A binder to this site on the anti-sigma factor antagonist from Lachnospiraceae faced a mixed chemical problem. The surface combined leucine, isoleucine and valine side chains with glycines, which leave backbone exposed, and with charged residues. Covering the nonpolar parts meant displacing water, a costly step for any nearby polar group left without a partner.

The target sequence was: MDACYKIVRKNLILSIGPELDHHEANKLRQISDEQLRRSRARNIILDFSVTDFMDSAGVGMIIGRYKEANLRGGRVCVVNAGRPIRKLMEISGLYKLVYEYDSLDEALDNL

The starting design, a 93-residue helical minibinder, was: SVERDISYIKATLAAIVYFSDPETREEDLEEAAEKLAEFISRRSVEEFIEMDEDEVEEMVEELAEDVDGLDPEDVYDAVKTLQKELRKILRRR

Co-folded model of the target and the binder:
Amino acid sequence: MDACYKIVRKNLILSIGPELDHHEANKLRQISDEQLRRSRARNIILDFSVTDFMDSAGVGMIIGRYKEANLRGGRVCVVNAGRPIRKLMEISGLYKLVYEYDSLDEALDNL
Amino acid sequence: SVERDISYIKATLAAIVYFSDPETREEDLEEAAEKLAEFISRRSVEEFIEMDEDEVEEMVEELAEDVDGLDPEDVYDAVKTLQKELRKILRRR
């Protein structure tokens, strides 16, 4: 039920559902706020492996997580993004804020 | 679908708002993106995708006015790419 996250060393990994809409963004924001407070995690890894859609609430969530991670001296990265998500990230300029890796393992190796 | 295309535009506009004013609160990004989408929607989608380079440049300058830390060239490229992608979607394949 709440197994949409895990912590590996200082990385909080968020598994995003099929659509990153208002409901999903609010859920992930609440979970990440709590888990960042209760752990030593500094980085946030957004796992888009099953996600094929994102709206403006999703953009806001990514920006908010970028700001939160920066306050803690950490980074945000995106992994497993499919073509629809990658296109949106490219067009919107969000890759200026967050890092991209092809896989979760690659992200964990570089953070 | 048309609903996903509109959401794609709103998502892009939310990012543009943030890069124009990074102090904008997360909740205000969504509202501003909706207002900007209404601005674009006063044109038909066909009119938007047919805007030439000069028209897009003017629109970008209006959208990027007083933008700190954001290169208008990046915004211009994003709008041109959005036009291109919407053309593909509206041609329906």

All structures and binding effects described here were computed, and none was measured in a laboratory. A script chose the swaps, all in the binder, and each design was compared with the best so far, called the reference.

## Design 1: positions 8, 19 and 89

Y8E, F19H and I89V together were predicted to weaken binding. In the binder's first helix, Y8 had rested on target L88 and I91, and F19 on target G93, K96 and L97. Binder I89 had no stable contact. The new complex could not be modelled reliably, although a carboxylate would plausibly be a poor cover for leucine and isoleucine.

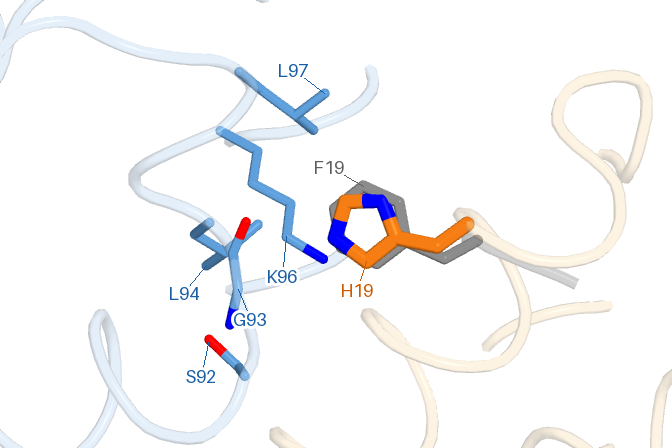
Binder swap F19H beside target S92, G93, L94, K96 and L97, with the old side chain gray, the new one orange and target residues blue. Each close-up shows one of several predicted models, with close polar atoms joined by dashes; the text counts only contacts that most of the models share.

## Design 2: positions 8, 12 and 19

The predicted effect of Y8E, T12V and F19H was negative. Binder T12, also in the first helix, had only grazed target L88, I91 and S92, and no dependable arrangement emerged to show what valine did there. The swaps shared with design 1 came under suspicion, but their effects could not be separated.

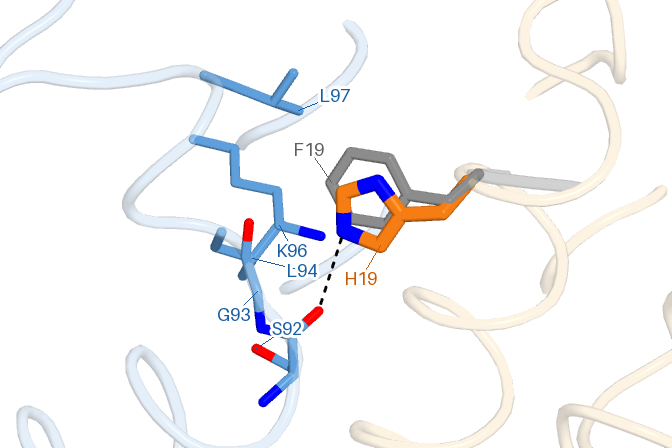
Binder swap F19H near target S92, G93, L94, K96 and L97.

## Design 3: positions 4, 18 and 81

With R4I, Y18M and T81V, the binder was predicted to bind more weakly. Its loop residue R4 had formed salt bridges with target E19 and D52 and leaned on F53. Binder Y18 had lain against target I63, K67 and L97, while binder T81 just brushed target I91. The swaps removed a charge and a rigid ring, but the placement was too uncertain to show which loss mattered.

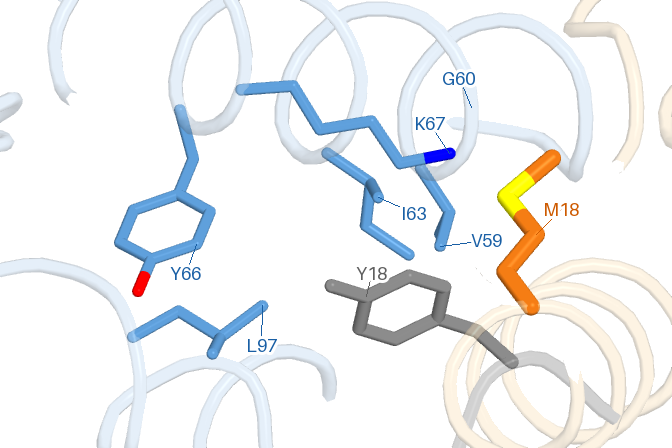
Binder swap Y18M with target V59, G60, I63, Y66, K67 and L97.

## Design 4: positions 4, 19 and 78

R4W, F19H and A78Y were predicted to strengthen binding greatly, and this design became the reference. Binder H19 still touched target K96 and L97 but also hydrogen-bonded to the backbone of S92 and G93, which phenylalanine's ring cannot do. Y78, in the binder's fifth helix, reached target I91 where alanine had made no lasting contact, and binder T12 settled against target L88, I91 and S92.

Binder W4 had no stable partner, so the arginine's salt bridges were gone, as was a backbone hydrogen bond from binder P22 to target K67. The new contacts may have outweighed these losses, though no swap was isolated. Histidine 19 was evidently compatible with a favorable prediction, shifting suspicion in the first two designs toward Y8E.

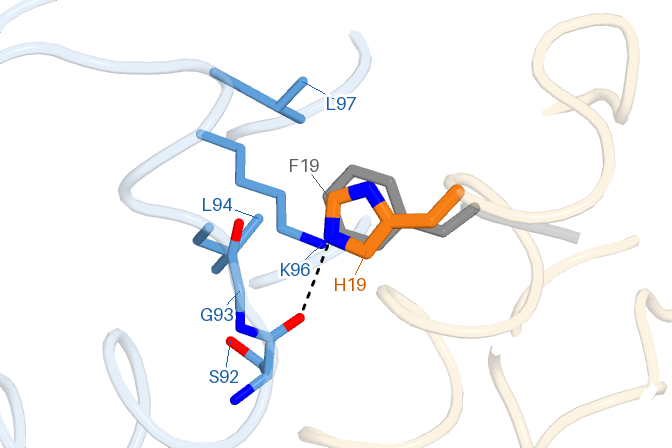
Binder swap F19H alongside target S92, G93, L94, K96 and L97.

## Design 5: positions 26, 29 and 78

E26W, L29M and Y78M were predicted to impair binding severely. E26, in the binder's second helix, had paired with target R29, lain over G60 and hydrogen-bonded to the backbone of M61. Binder L29 had skimmed target I63, and binder Y78 had covered I91. No credible complex resulted; tryptophan could not preserve the salt bridge and may have been too bulky.

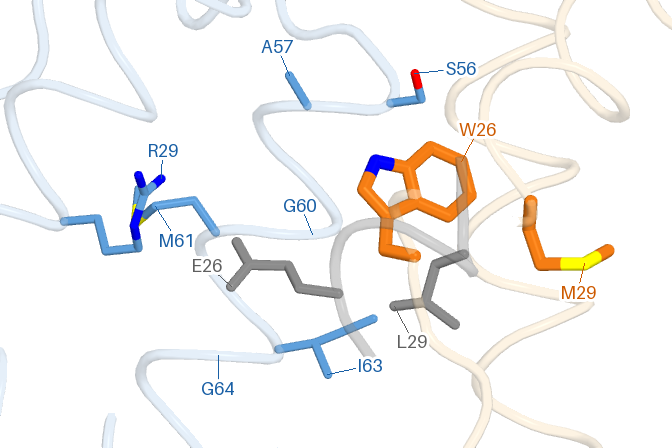
Binder swaps E26W and L29M with target R29, S56, A57, G60, M61, I63 and G64.

## Design 6: positions 18, 30 and 85

Y18F, E30R and E85A were predicted to be strongly deleterious. Binder E30 had hydrogen-bonded to target S56 and the backbone of A57, while binder E85 had paired with target K87 and touched I91. The new interface was unresolved. Removing both carboxylates seemed a larger disturbance than removing the hydroxyl from the binder ring beside target I63, K67 and L97.

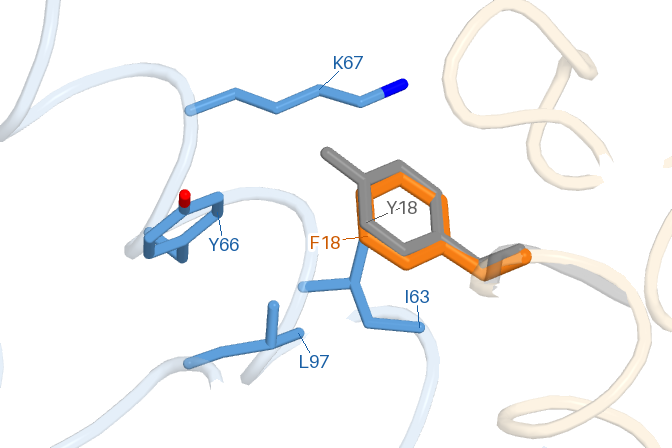
Binder swap Y18F among target I63, Y66, K67 and L97.

## Design 7: positions 8, 10 and 18

The binder carrying Y8F, K10E and Y18F was predicted to bind much more tightly and became the new reference. Its F8 kept target L88 and I91 and added K87, while its F18 kept target I63, K67 and L97 and added Y66. The backbones of binder P22 and T24 gained hydrogen bonds to target K67. Binder E10, like the lysine before it, hardly reached target S56.

Without hydroxyls needing water or a partner, the rings may have fitted better against nonpolar side chains and the hydrocarbon stems of the lysines. The gain nevertheless belonged to all three swaps together.

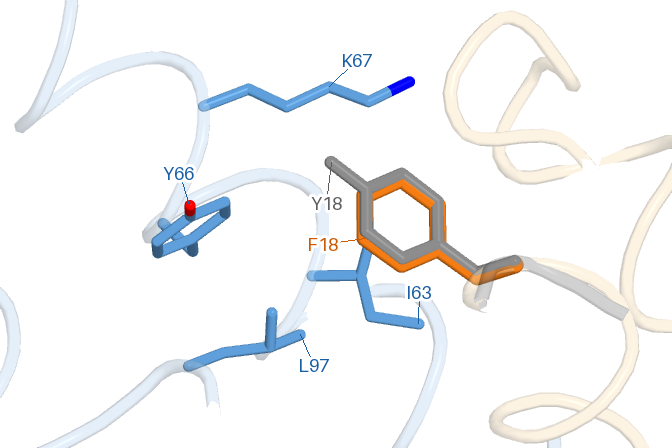
Binder swap Y18F against target I63, Y66, K67 and L97.

## Design 8: positions 4, 18 and 64

A large negative effect was predicted for W4R, F18Y and A64V. Neither W4 nor A64, in the binder's fourth helix, had held a steady contact, so only F18Y altered an established one, at target I63, Y66, K67 and L97. With no trustworthy model of the complex, the contacts could not explain the decline.

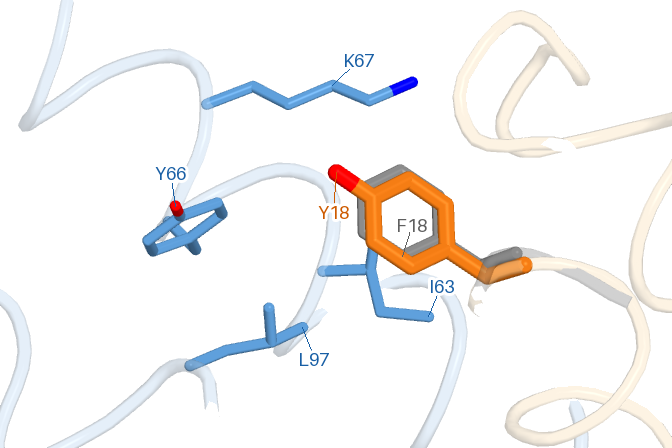
Binder swap F18Y with target I63, Y66, K67 and L97.

## Design 9: positions 8, 18 and 63

F8E, F18Y and L63V were predicted to weaken binding substantially. Binder E8 formed a salt bridge with target K87 and kept I91 but lost L88, while binder E85 lost its own bridge to K87. Binder Y18 no longer reached target Y66, and binder position 63 stayed out of contact.

Binder T12 and Y78 also slipped from target L88 and I91 respectively, although binder I89 gained I91. The design appeared to have sacrificed nonpolar packing merely to give the lysine a different partner.

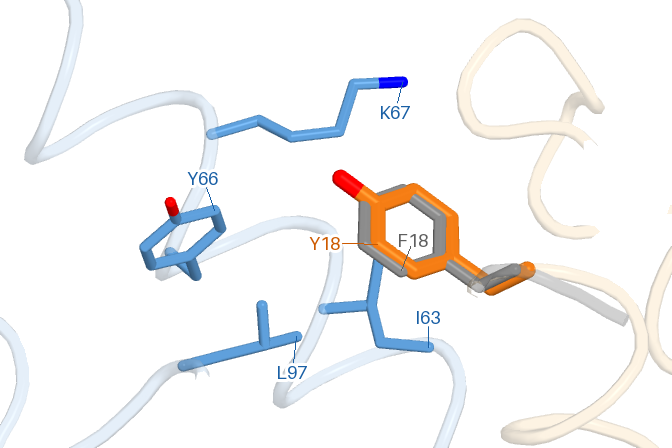
Binder swap F18Y near target I63, Y66, K67 and L97.

## Design 10: positions 4, 7 and 18

Binding was predicted to be far weaker with W4R, S7A and F18Y. Binder S7, in the first helix, had rested on target F53, and alanine's fit there remained unknown because the binder could not be placed with confidence. The other two swaps repeated those of design 8, suggesting a shared cause.

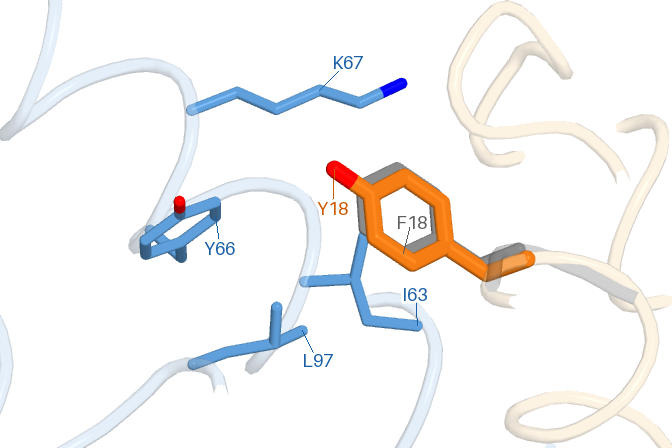
Binder swap F18Y beside target I63, Y66, K67 and L97.

## Design 11: positions 4, 18 and 68

W4R, F18Y and D68G were predicted to impair binding markedly. Binder R4 recovered its salt bridges with target E19 and D52 and its contact with F53, and binder E26 gained interactions with target R29, M61 and R65. Binder loop position 68 remained without a partner.

However, binder Y18 lost target Y66, binder H19 lost its packing against target K96 and L97, and binder T12 lost target L88. Salt bridges exposed to water often contribute little, which may be why they did not compensate.

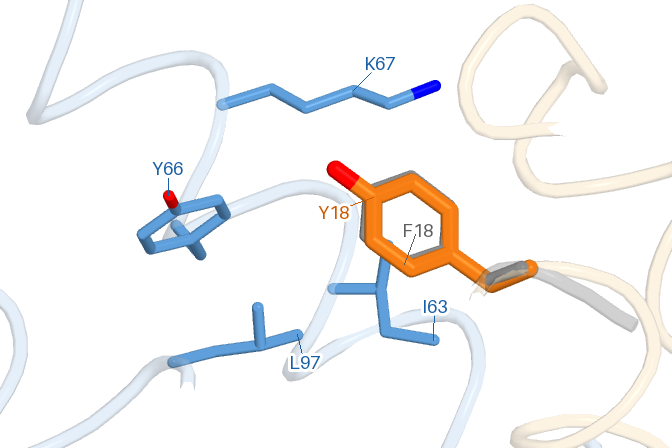
Binder swap F18Y alongside target I63, Y66, K67 and L97.

## Design 12: positions 8, 18 and 30

The predicted effect of F8Y, F18Y and E30A was strongly negative. Binder Y8 hydrogen-bonded to the backbone of target L88 but lost K87, and binder Y18 again lacked target Y66. Binder A30 only grazed target S56, where glutamate had covered S56 and A57.

Binder E26 gained a hydrogen bond to the target M61 backbone, but binder S7, A11 and P22 lost their links to target F53, L88 and K67 respectively. The added hydrogen bonds apparently did not repay this wider loosening.

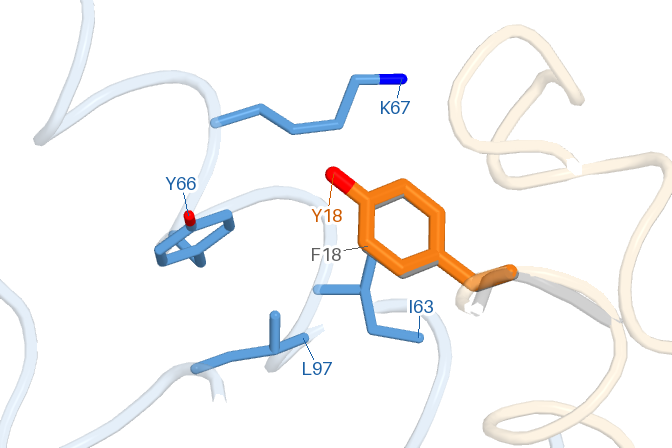
Binder swap F18Y among target I63, Y66, K67 and L97.

## Design 13: positions 18, 30 and 85

F18D, E30K and E85R were predicted to be highly deleterious. No reliable complex was obtained, but each swap carried a plausible cost. Aspartate put a short, charged group where the binder's ring had covered target I63 and L97. Lysine replaced the acid beside target S56 and A57, and arginine could repel target K87, the former partner of binder E85.

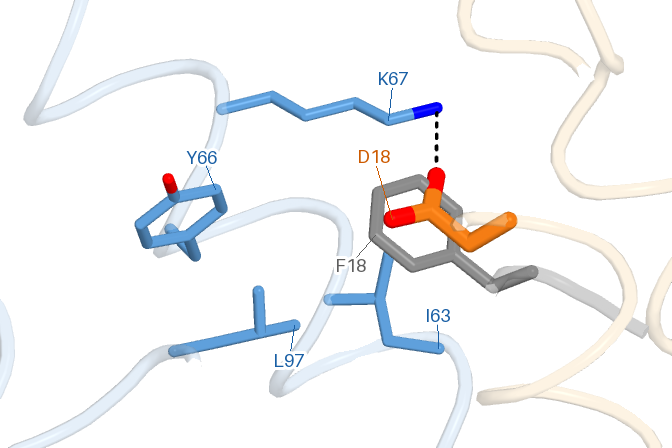
Binder swap F18D with target I63, Y66, K67 and L97.

## Design 14: positions 11, 26 and 30

With A11L, E26L and E30Y, the design was predicted to bind far more weakly. Binder A11 had fitted against target D55 and L88, where leucine may have lacked room. The other swaps removed the second helix's acids facing target R29 and S56. These explanations stayed tentative because the binder's position was uncertain.

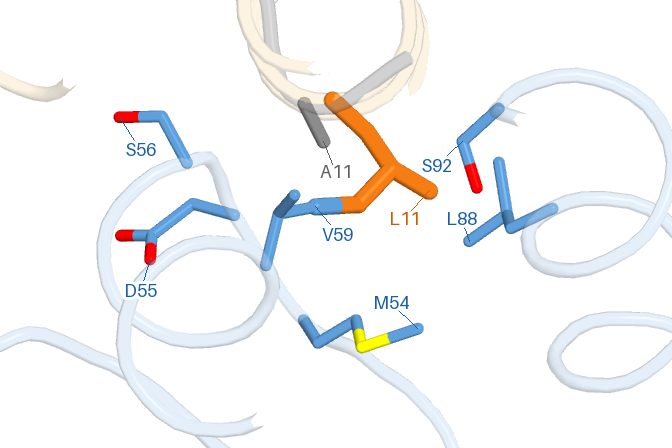
Binder swap A11L with target M54, D55, S56, V59, L88 and S92.

## Design 15: positions 8, 19 and 78

F8I, H19F and Y78W were predicted to weaken binding sharply. Neither I8 nor W78 of the binder kept a steady target contact. Binder F19 lay against target G93, K96 and L97 without histidine's hydrogen bonds. Binder T12 lost target L88, I91 and S92, though binder A14 gained S56. Hydrophobicity alone seemed insufficient without the appropriate shape.

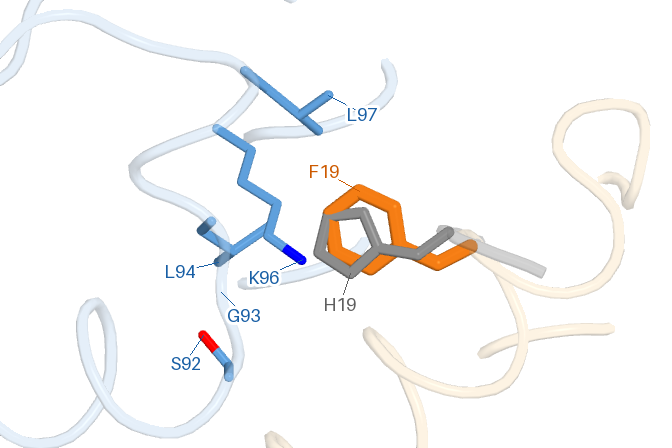
Binder swap H19F beside target S92, G93, L94, K96 and L97.

## Design 16: positions 8, 14 and 92

A strongly negative effect was predicted for F8Y, A14Y and R92E. Binder Y14 spread over target S56, V59, G60 and I63, which alanine had scarcely reached, and binder E92 formed a new salt bridge with target R83. Yet binder Y8 lost target K87, and binder A11, F18 and P22 lost their links to target L88, Y66 and K67 respectively. The added bulk or the restored hydroxyl may have shifted the first helix.

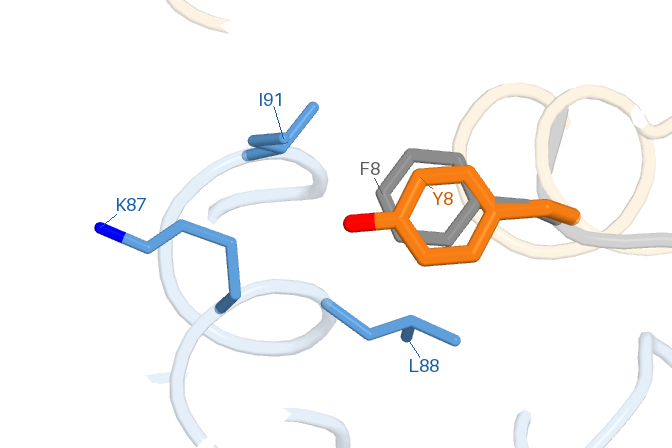
Binder swap F8Y with target K87, L88 and I91.

## The resulting interface

Design 7 was the best overall, carrying R4W, Y8F, K10E, Y18F, F19H and A78Y. Its interface was modelled with confidence, and it was predicted to bind much more tightly than the starting design.

Its sequence was: SVEWDISFIEATLAAIVFHSDPETREEDLEEAAEKLAEFISRRSVEEFIEMDEDEVEEMVEELAEDVDGLDPEDVYDYVKTLQKELRKILRRR

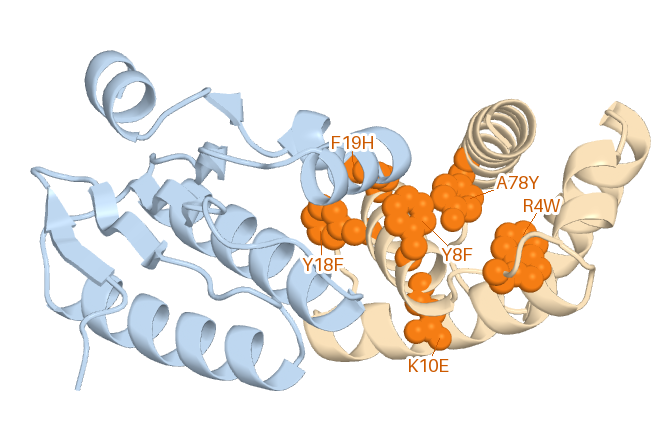
The whole final complex, with the target pale blue, the binder pale orange and side chains that differ from the start as orange spheres.

Although swaps were only tested in groups, the predictions favored a closely seated first helix. It carried phenylalanine at binder position 8 against target K87, L88 and I91, and at position 18 against target I63, Y66, K67 and L97. Between these rings lay the small A11, T12 and A15, and beyond them H19 bonded to the target backbone at S92 and G93.

Around this helix, the predictions favored binder Y78 on target I91, a loop offering backbone hydrogen bonds to target K67, and glutamates at binder positions 26, 30 and 85, facing target R29, S56 and K87 respectively. They disfavored designs that put hydroxyls or acids at binder positions 8 and 18, added bulk at 11 or 14, replaced those glutamates, or gained salt bridges at the expense of nonpolar packing.